Client: I have a 63-residue minibinder aimed at 3-dehydroquinate dehydratase.

The target sequence is: MKNILLINGPNLNLLGTREPQIYGADTLADVERRLIESAAGRGVAVQCFQSNSEGGLVDRIHAARDEGVDAVIINAGAYTHTSVAIRDALAGVAIPFVEVHISNVHRREPFRHHSYLSDLAEGVIVGLGVYGYEAALDFLIRRQG

The starting design is: SREEEIRELKEEILEIIKKIEKRSKNGDQSKAIVRAALKVVRESDDPDELRRLLKVLKRYYEP

The predicted pose of the binder on its target:
Amino acid sequence: MKNILLINGPNLNLLGTREPQIYGADTLADVERRLIESAAGRGVAVQCFQSNSEGGLVDRIHAARDEGVDAVIINAGAYTHTSVAIRDALAGVAIPFVEVHISNVHRREPFRHHSYLSDLAEGVIVGLGVYGYEAALDFLIRRQG
Amino acid sequence: SREEEIRELKEEILEIIKKIEKRSKNGDQSKAIVRAALKVVRESDDPDELRRLLKVLKRYYEP
């Protein structure tokens, strides 16, 4: 495990400033910094990408294969529940990924209960706050195969 | 010697940090890796840790 890509979808750029009772007070930059620092100490490079654009997320996933990314951590935001395009991009590049949700989506609106990504993911982490990103990173770094 | 290896690894790490800082292409992420690397250089005398960090920095500089 050498290179991990963190992908965050729409509205995750507002993390730490909107609805902190749901998502906590940590900003996306705080999460990114902690993952980069933690992984570097374990010999792993982490790159981070956030976009509100479905096409931007698809293009970033495509580029990950050319870059030799070994695994993805993805919080696709709302696109988790709607995007066949992101699903097909992840399947097409065949890079293993972990799906992360900061909140427990199963305790929220019915339209958040289904994911287009979960049946392709190596694992799904929900409802553990921003710790879910760190758990995903630790899982991927420990993964040998 | 072990001490010479540590010094040489730290020097190489600092050289790559300078190269990363000059590129400035991905500013916030580059700042995070540079800060992490500088902390390790200041606090570590473990050559295995320094070798691992050097590999990570090379991947950041020349992906």

How does it sit?

Consultant: All the structures and binding effects here are computed, and none is measured. The binder lays its second and third helices against a target helix and the neighbouring strand. From helix 2, Q29, A32 and I33 gather around target I36, and Q29 hydrogen-bonds to the backbone of target C48. Binder A36 rests against target E37, while binder R35 forms a salt bridge with that glutamate but lies near the target's like-charged R33. From helix 3, R52, V56, R59 and Y60 follow the target's loop and strand from G43 to V46.

Client: Binder A32 lies against target R33 and I36. What happens to binding with A32->V?

Consultant: It is predicted to stay level, so the starting design remains the incumbent, our best so far. Valine meets the same residues, and binder R59 picks up target A45, but the added bulk seems to bring little.

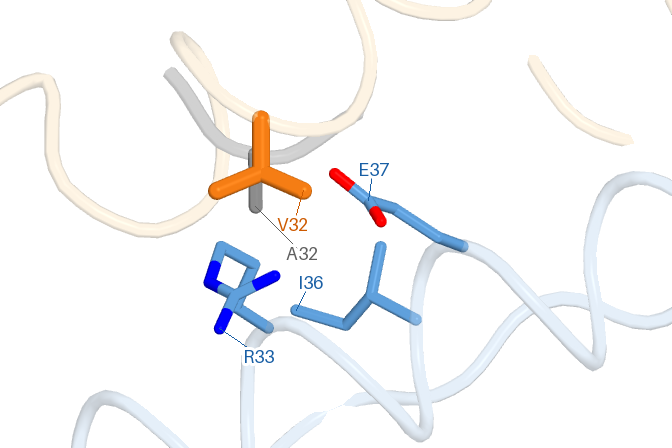
A32->V beside target R33, I36 and E37, with the old side chain gray, the new one orange and target residues blue. The close-ups each come from a single predicted structure, whose polar contacts are dashed; the discussion ignores those that don't recur across predictions.

Client: Binder R59 touches target K2 and hydrogen-bonds to the backbone of G43. How would you characterise R59->D?

Consultant: Unfavourable: predicted binding suffers. The variant cannot be placed reliably, so I can only infer that a short, acidic side chain lacks the reach and hydrogen-bond donors useful here.

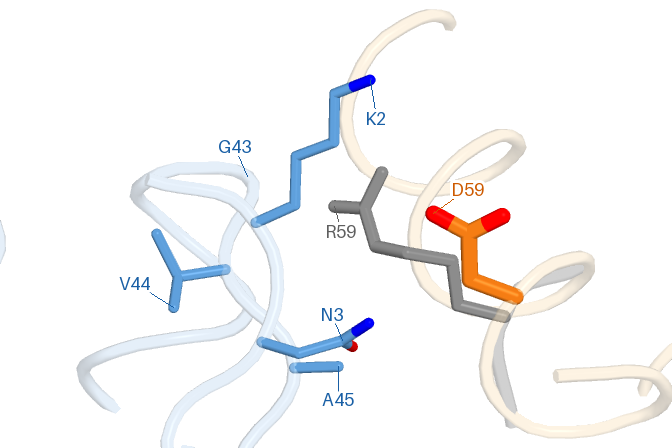
R59->D laid onto the earlier design's pose, near target K2, G43 and A45.

Client: Binder V56 nestles against target A40, G43, V44 and A45. Is V56->I likely to reinforce the interaction?

Consultant: No, it is predicted to undermine it, and the docking becomes uncertain. Valine may already fill this shallow spot, leaving no room for another carbon.

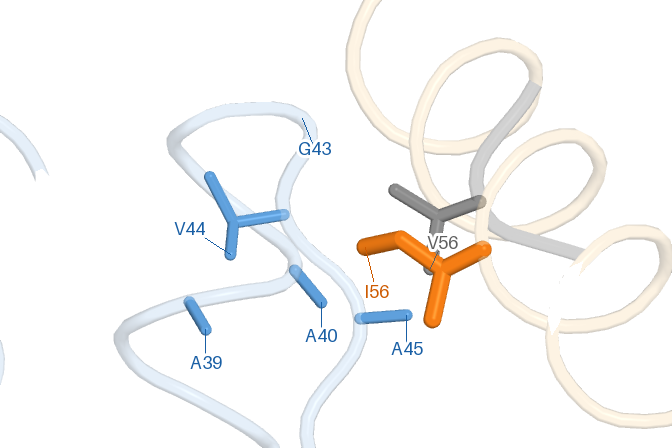
V56->I with target A40, G43, V44 and A45.

Client: Binder R52 leans on target G43. Which binds more strongly, R52->T or the incumbent?

Consultant: The incumbent, by prediction. No dependable arrangement emerges for the variant. Threonine is probably too short to lie across the target loop, and its branched side chain suits a helix less well.

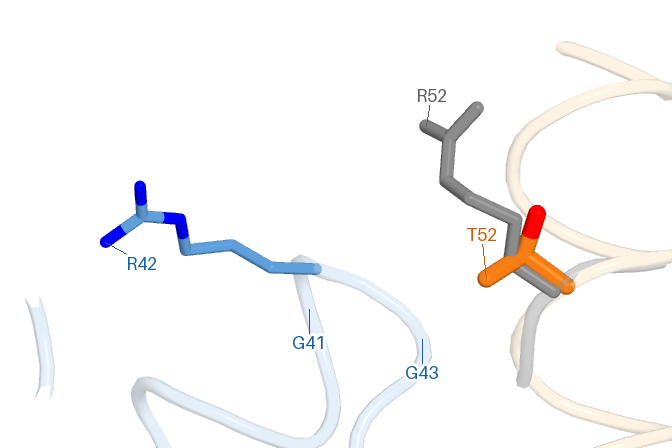
R52->T laid onto the earlier design's pose, near target G41, R42 and G43.

Client: Binder Y60 covers target A45 and hydrogen-bonds to the backbone of V46. Is the binder worse after Y60->K?

Consultant: Yes, it is expected to bind worse, and its position is unclear. A flexible, charged lysine is presumably a poor substitute for a flat ring against the strand.

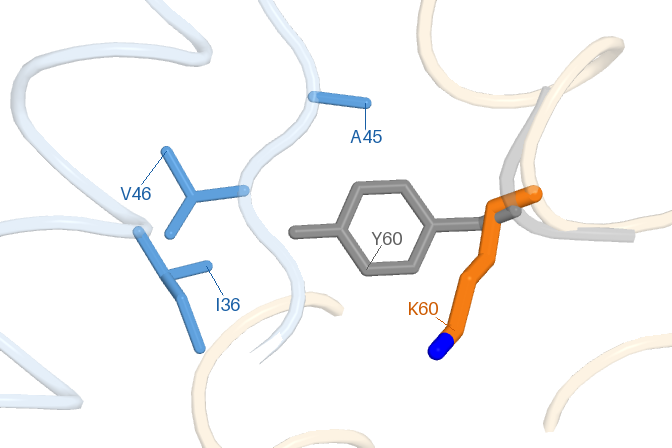
Y60->K laid onto the earlier design's pose, near target I36, A45 and V46.

Client: What happens when that same strand-facing tyrosine undergoes Y60->I?

Consultant: Predicted binding deteriorates, again without a trustworthy placement. Isoleucine is hydrophobic but lacks the ring's reach and breadth, which suggests that greasiness alone is insufficient.

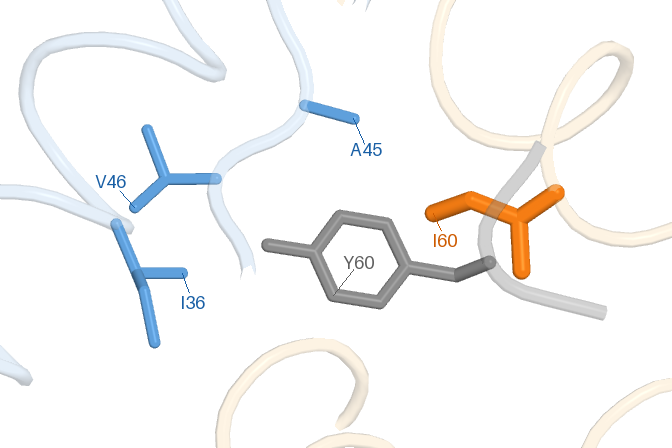
Y60->I with target I36, A45 and V46.

Client: Binder L53, in helix 3, only grazes target A40. What is the effect of L53->K?

Consultant: Unfavourable: modelled binding suffers, with no clear docking. So faint a contact hardly explains that. Leucine may help hold the binder's helices together, in a place where a charge is costly.

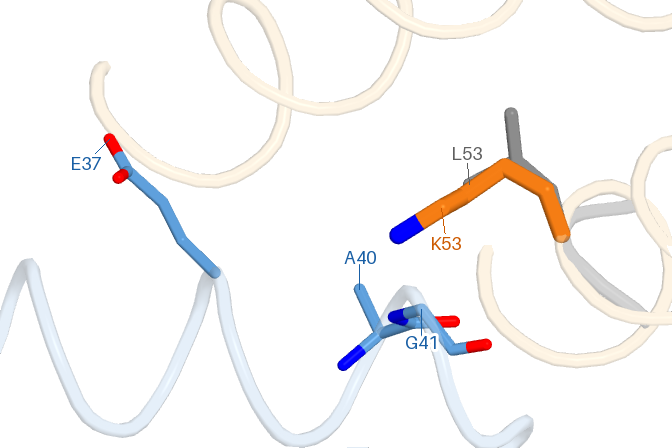
L53->K laid onto the earlier design's pose, near target E37, A40 and G41.

Client: Binder V40, in helix 2, has no lasting contact with the target. Is V40->I likely to reinforce the interaction?

Consultant: Yes, the prediction is that it does, and the change enters the incumbent. Isoleucine just reaches target A40 and G41, while binder R59 gains contact with target A45. The extra carbon may fill a little space at the interface's edge.

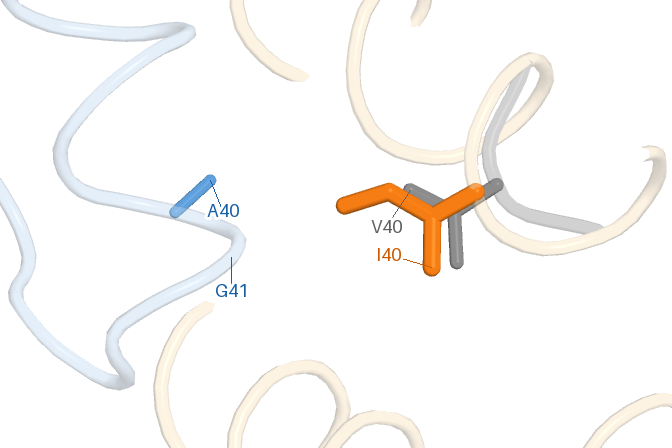
V40->I with target A40 and G41.

Client: Back to binder Y60, on target A45 and the V46 backbone. How does Y60->W rank against the new incumbent?

Consultant: They look equivalent in predicted binding, so tyrosine stays. Tryptophan gives up those contacts and lies against target I36. A large aromatic ring can apparently compensate in a way that lysine and isoleucine cannot.

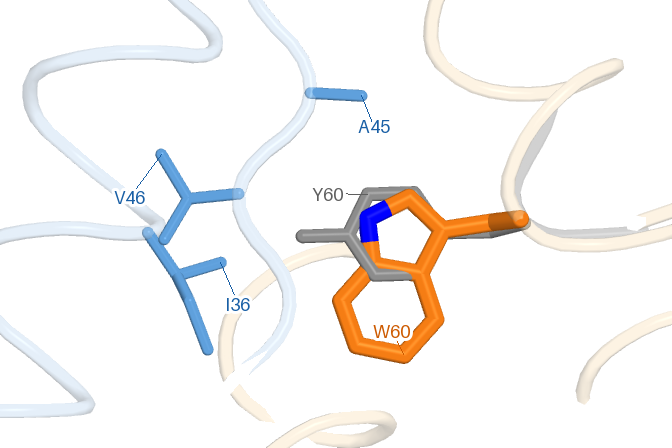
Y60->W with target I36, A45 and V46.

Client: Binder E49, in helix 3, brushes target G41. Is the binder worse after E49->Q?

Consultant: No, it is predicted to bind better, and Q49 joins I40 in the incumbent. Glutamine hydrogen-bonds to the backbone of target G41, plausibly because its amide can donate to a carbonyl, as charged glutamate cannot. Binder R59 also gains hydrogen bonds to target N3 and the backbone of E67.

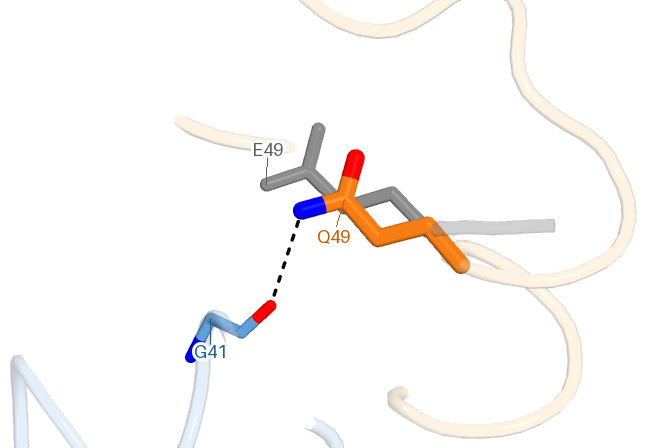
E49->Q with target G41.

Client: Binder K31, in helix 2, makes no consistent target contact. What happens with K31->A?

Consultant: Computed binding deteriorates, so lysine stays. Alanine does not engage the target either, and the contacts leave this result unexplained.

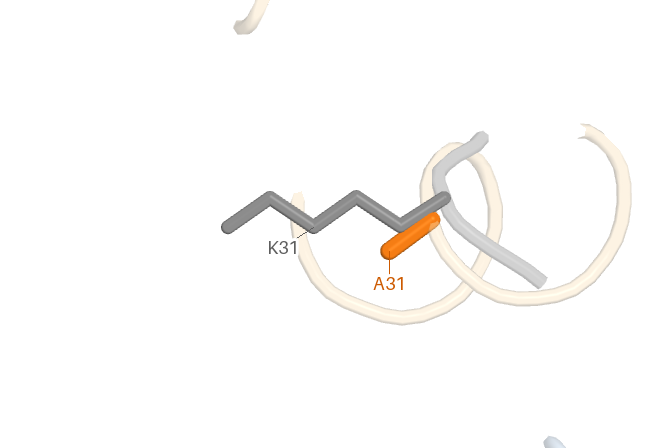
K31->A, with no target residue close enough to be drawn.

Client: Binder R59 now lies against target N3 and A45, hydrogen-bonding to N3 and the E67 backbone. How would you characterise R59->Q?

Consultant: Unfavourable: binding is expected to suffer. Glutamine keeps only the contact with target A45. It can donate hydrogen bonds, but seems too short to reach those partners.

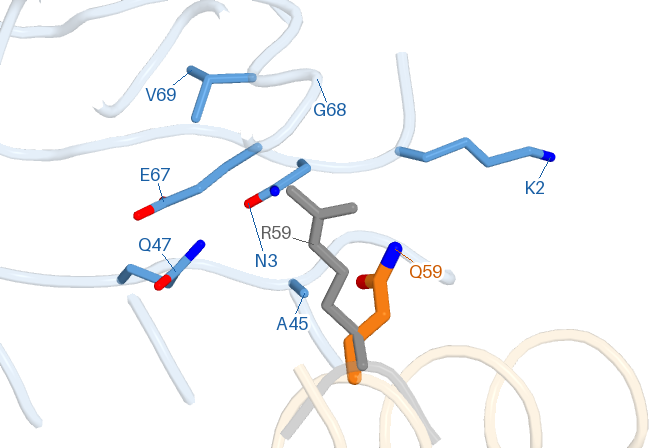
R59->Q with target N3, A45, Q47 and E67.

Client: Is replacing that same arginine through R59->Y likely to reinforce the interaction?

Consultant: No, the modelled interaction is left about as it is, and arginine stays. Tyrosine loses target E67 but touches M1, N3, A45 and Q47, hydrogen-bonding to N3 and Q47. Reach and hydrogen bonding therefore seem to matter more here than positive charge.

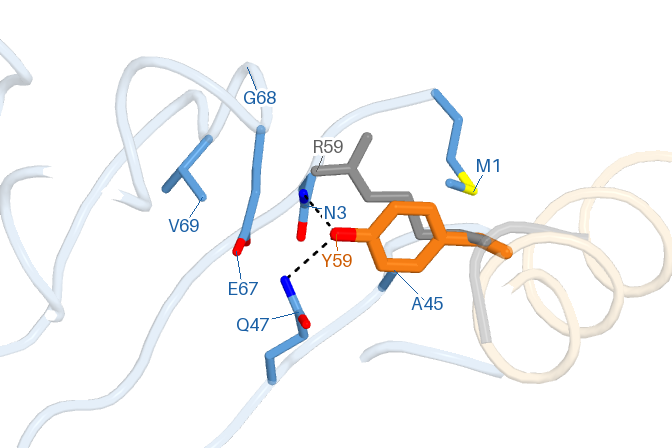
R59->Y with target M1, N3, A45, Q47 and E67.

Client: Binder V56 currently sits against target G43, V44 and A45. Which binds more strongly, V56->A or the incumbent?

Consultant: The incumbent, by a large predicted margin. The variant has no reliable placement, and alanine probably leaves a gap. Together with the isoleucine trial, this suggests a close fit to valine's size.

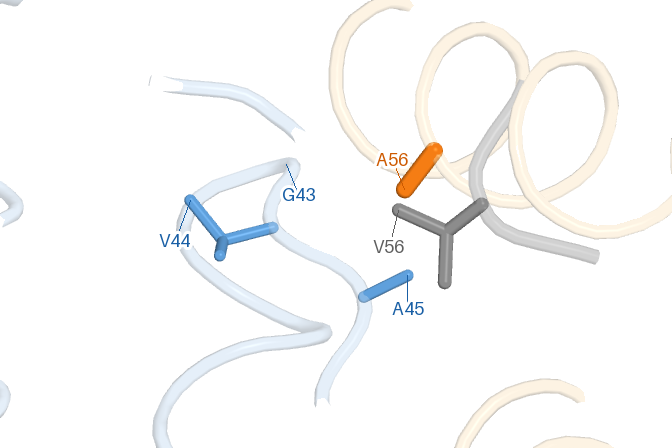
V56->A with target G43, V44 and A45.

Client: Binder Q49 hydrogen-bonds to the backbone of target G41. Is the binder worse after Q49->A?

Consultant: Yes, it is predicted to bind far worse. Alanine loses that bond, and binder R59 lets go of target N3 and E67, touching K2 instead. Glutamine thus appears to offer more than the absence of a negative charge, perhaps helping to seat helix 3.

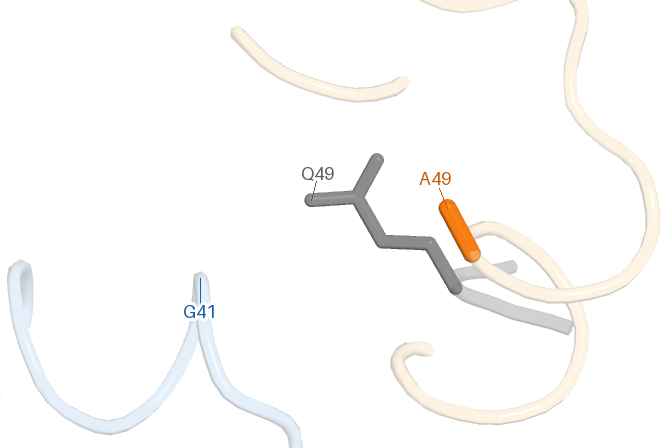
Q49->A with target G41.

Client: Binder D28, in helix 2, skims target A29. What happens with D28->A?

Consultant: Predicted binding stays level, so the incumbent stands. Alanine has no persistent target contact, and binder R59 loses its hydrogen bond to target N3. The aspartate seems to contribute little overall.

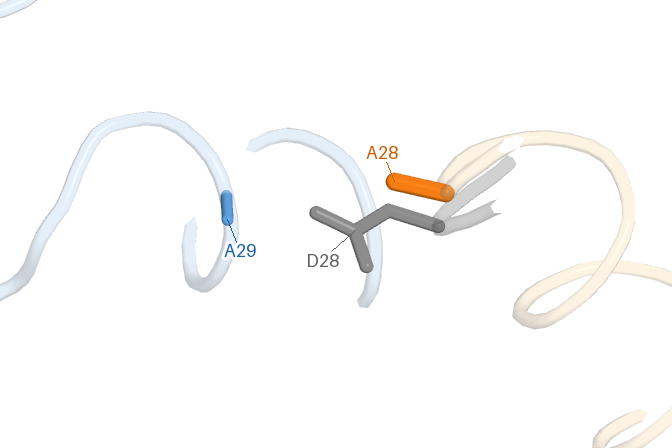
D28->A with target A29.

Client: For that same aspartate beside target A29, what is the effect of D28->R?

Consultant: Favourable: predicted binding improves, and the change is kept. Arginine rests against target A29 and forms a salt bridge with target E32. Since simply removing the acid is neutral, the gain probably comes from these new contacts.

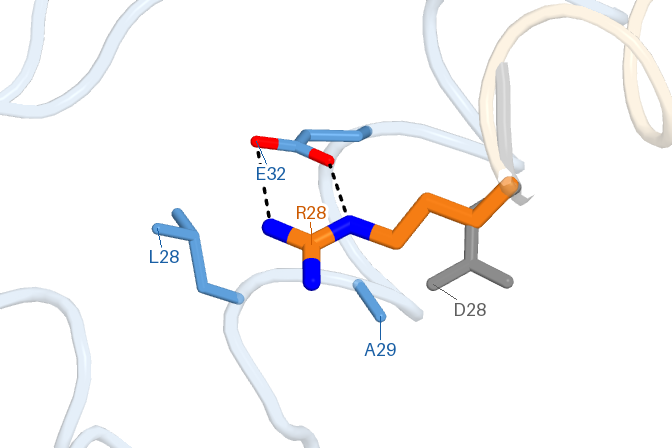
D28->R with target L28, A29 and E32.

Client: Which design is best overall?

Consultant: The one carrying V40->I, E49->Q and D28->R. It is predicted to bind far better than the start, and its interface is modelled with confidence.

Its sequence is: SREEEIRELKEEILEIIKKIEKRSKNGRQSKAIVRAALKIVRESDDPDQLRRLLKVLKRYYEP

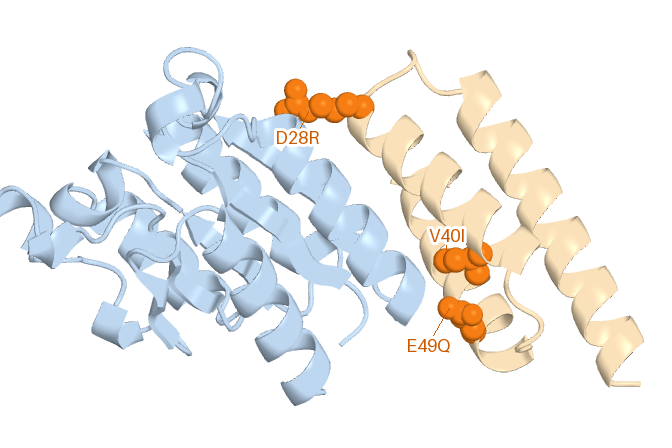
The whole final complex, with the target pale blue, the binder pale orange and the side chains that differ from the start as orange spheres.

Client: What does this target want from a binder?

Consultant: The predictions favour close packing combined with hydrogen bonds to the target's exposed backbone. On binder helix 2, Q29, A32 and I33 surround target I36, Q29 bonds to the target's C48 backbone, and binder A36 meets target E37. Of these positions only 32 is varied, and it accepts alanine or valine. The same helix does better with arginine at 28, reaching target E32, and isoleucine at 40.

On binder helix 3, they favour glutamine at 49 for the target's G41 backbone, the long arginine at 52 across target G43, and valine at 56 against the loop and strand. Position 59 suits a far-reaching hydrogen-bonding residue, arginine or tyrosine, and position 60 a large aromatic, tyrosine or tryptophan.

They argue against enlarging or shrinking binder V56, shortening Q49 or R52, putting aspartate or glutamine at 59, and removing the ring at 60. They also favour keeping binder L53 and K31, so a residue with little or no target contact should not be assumed free to change.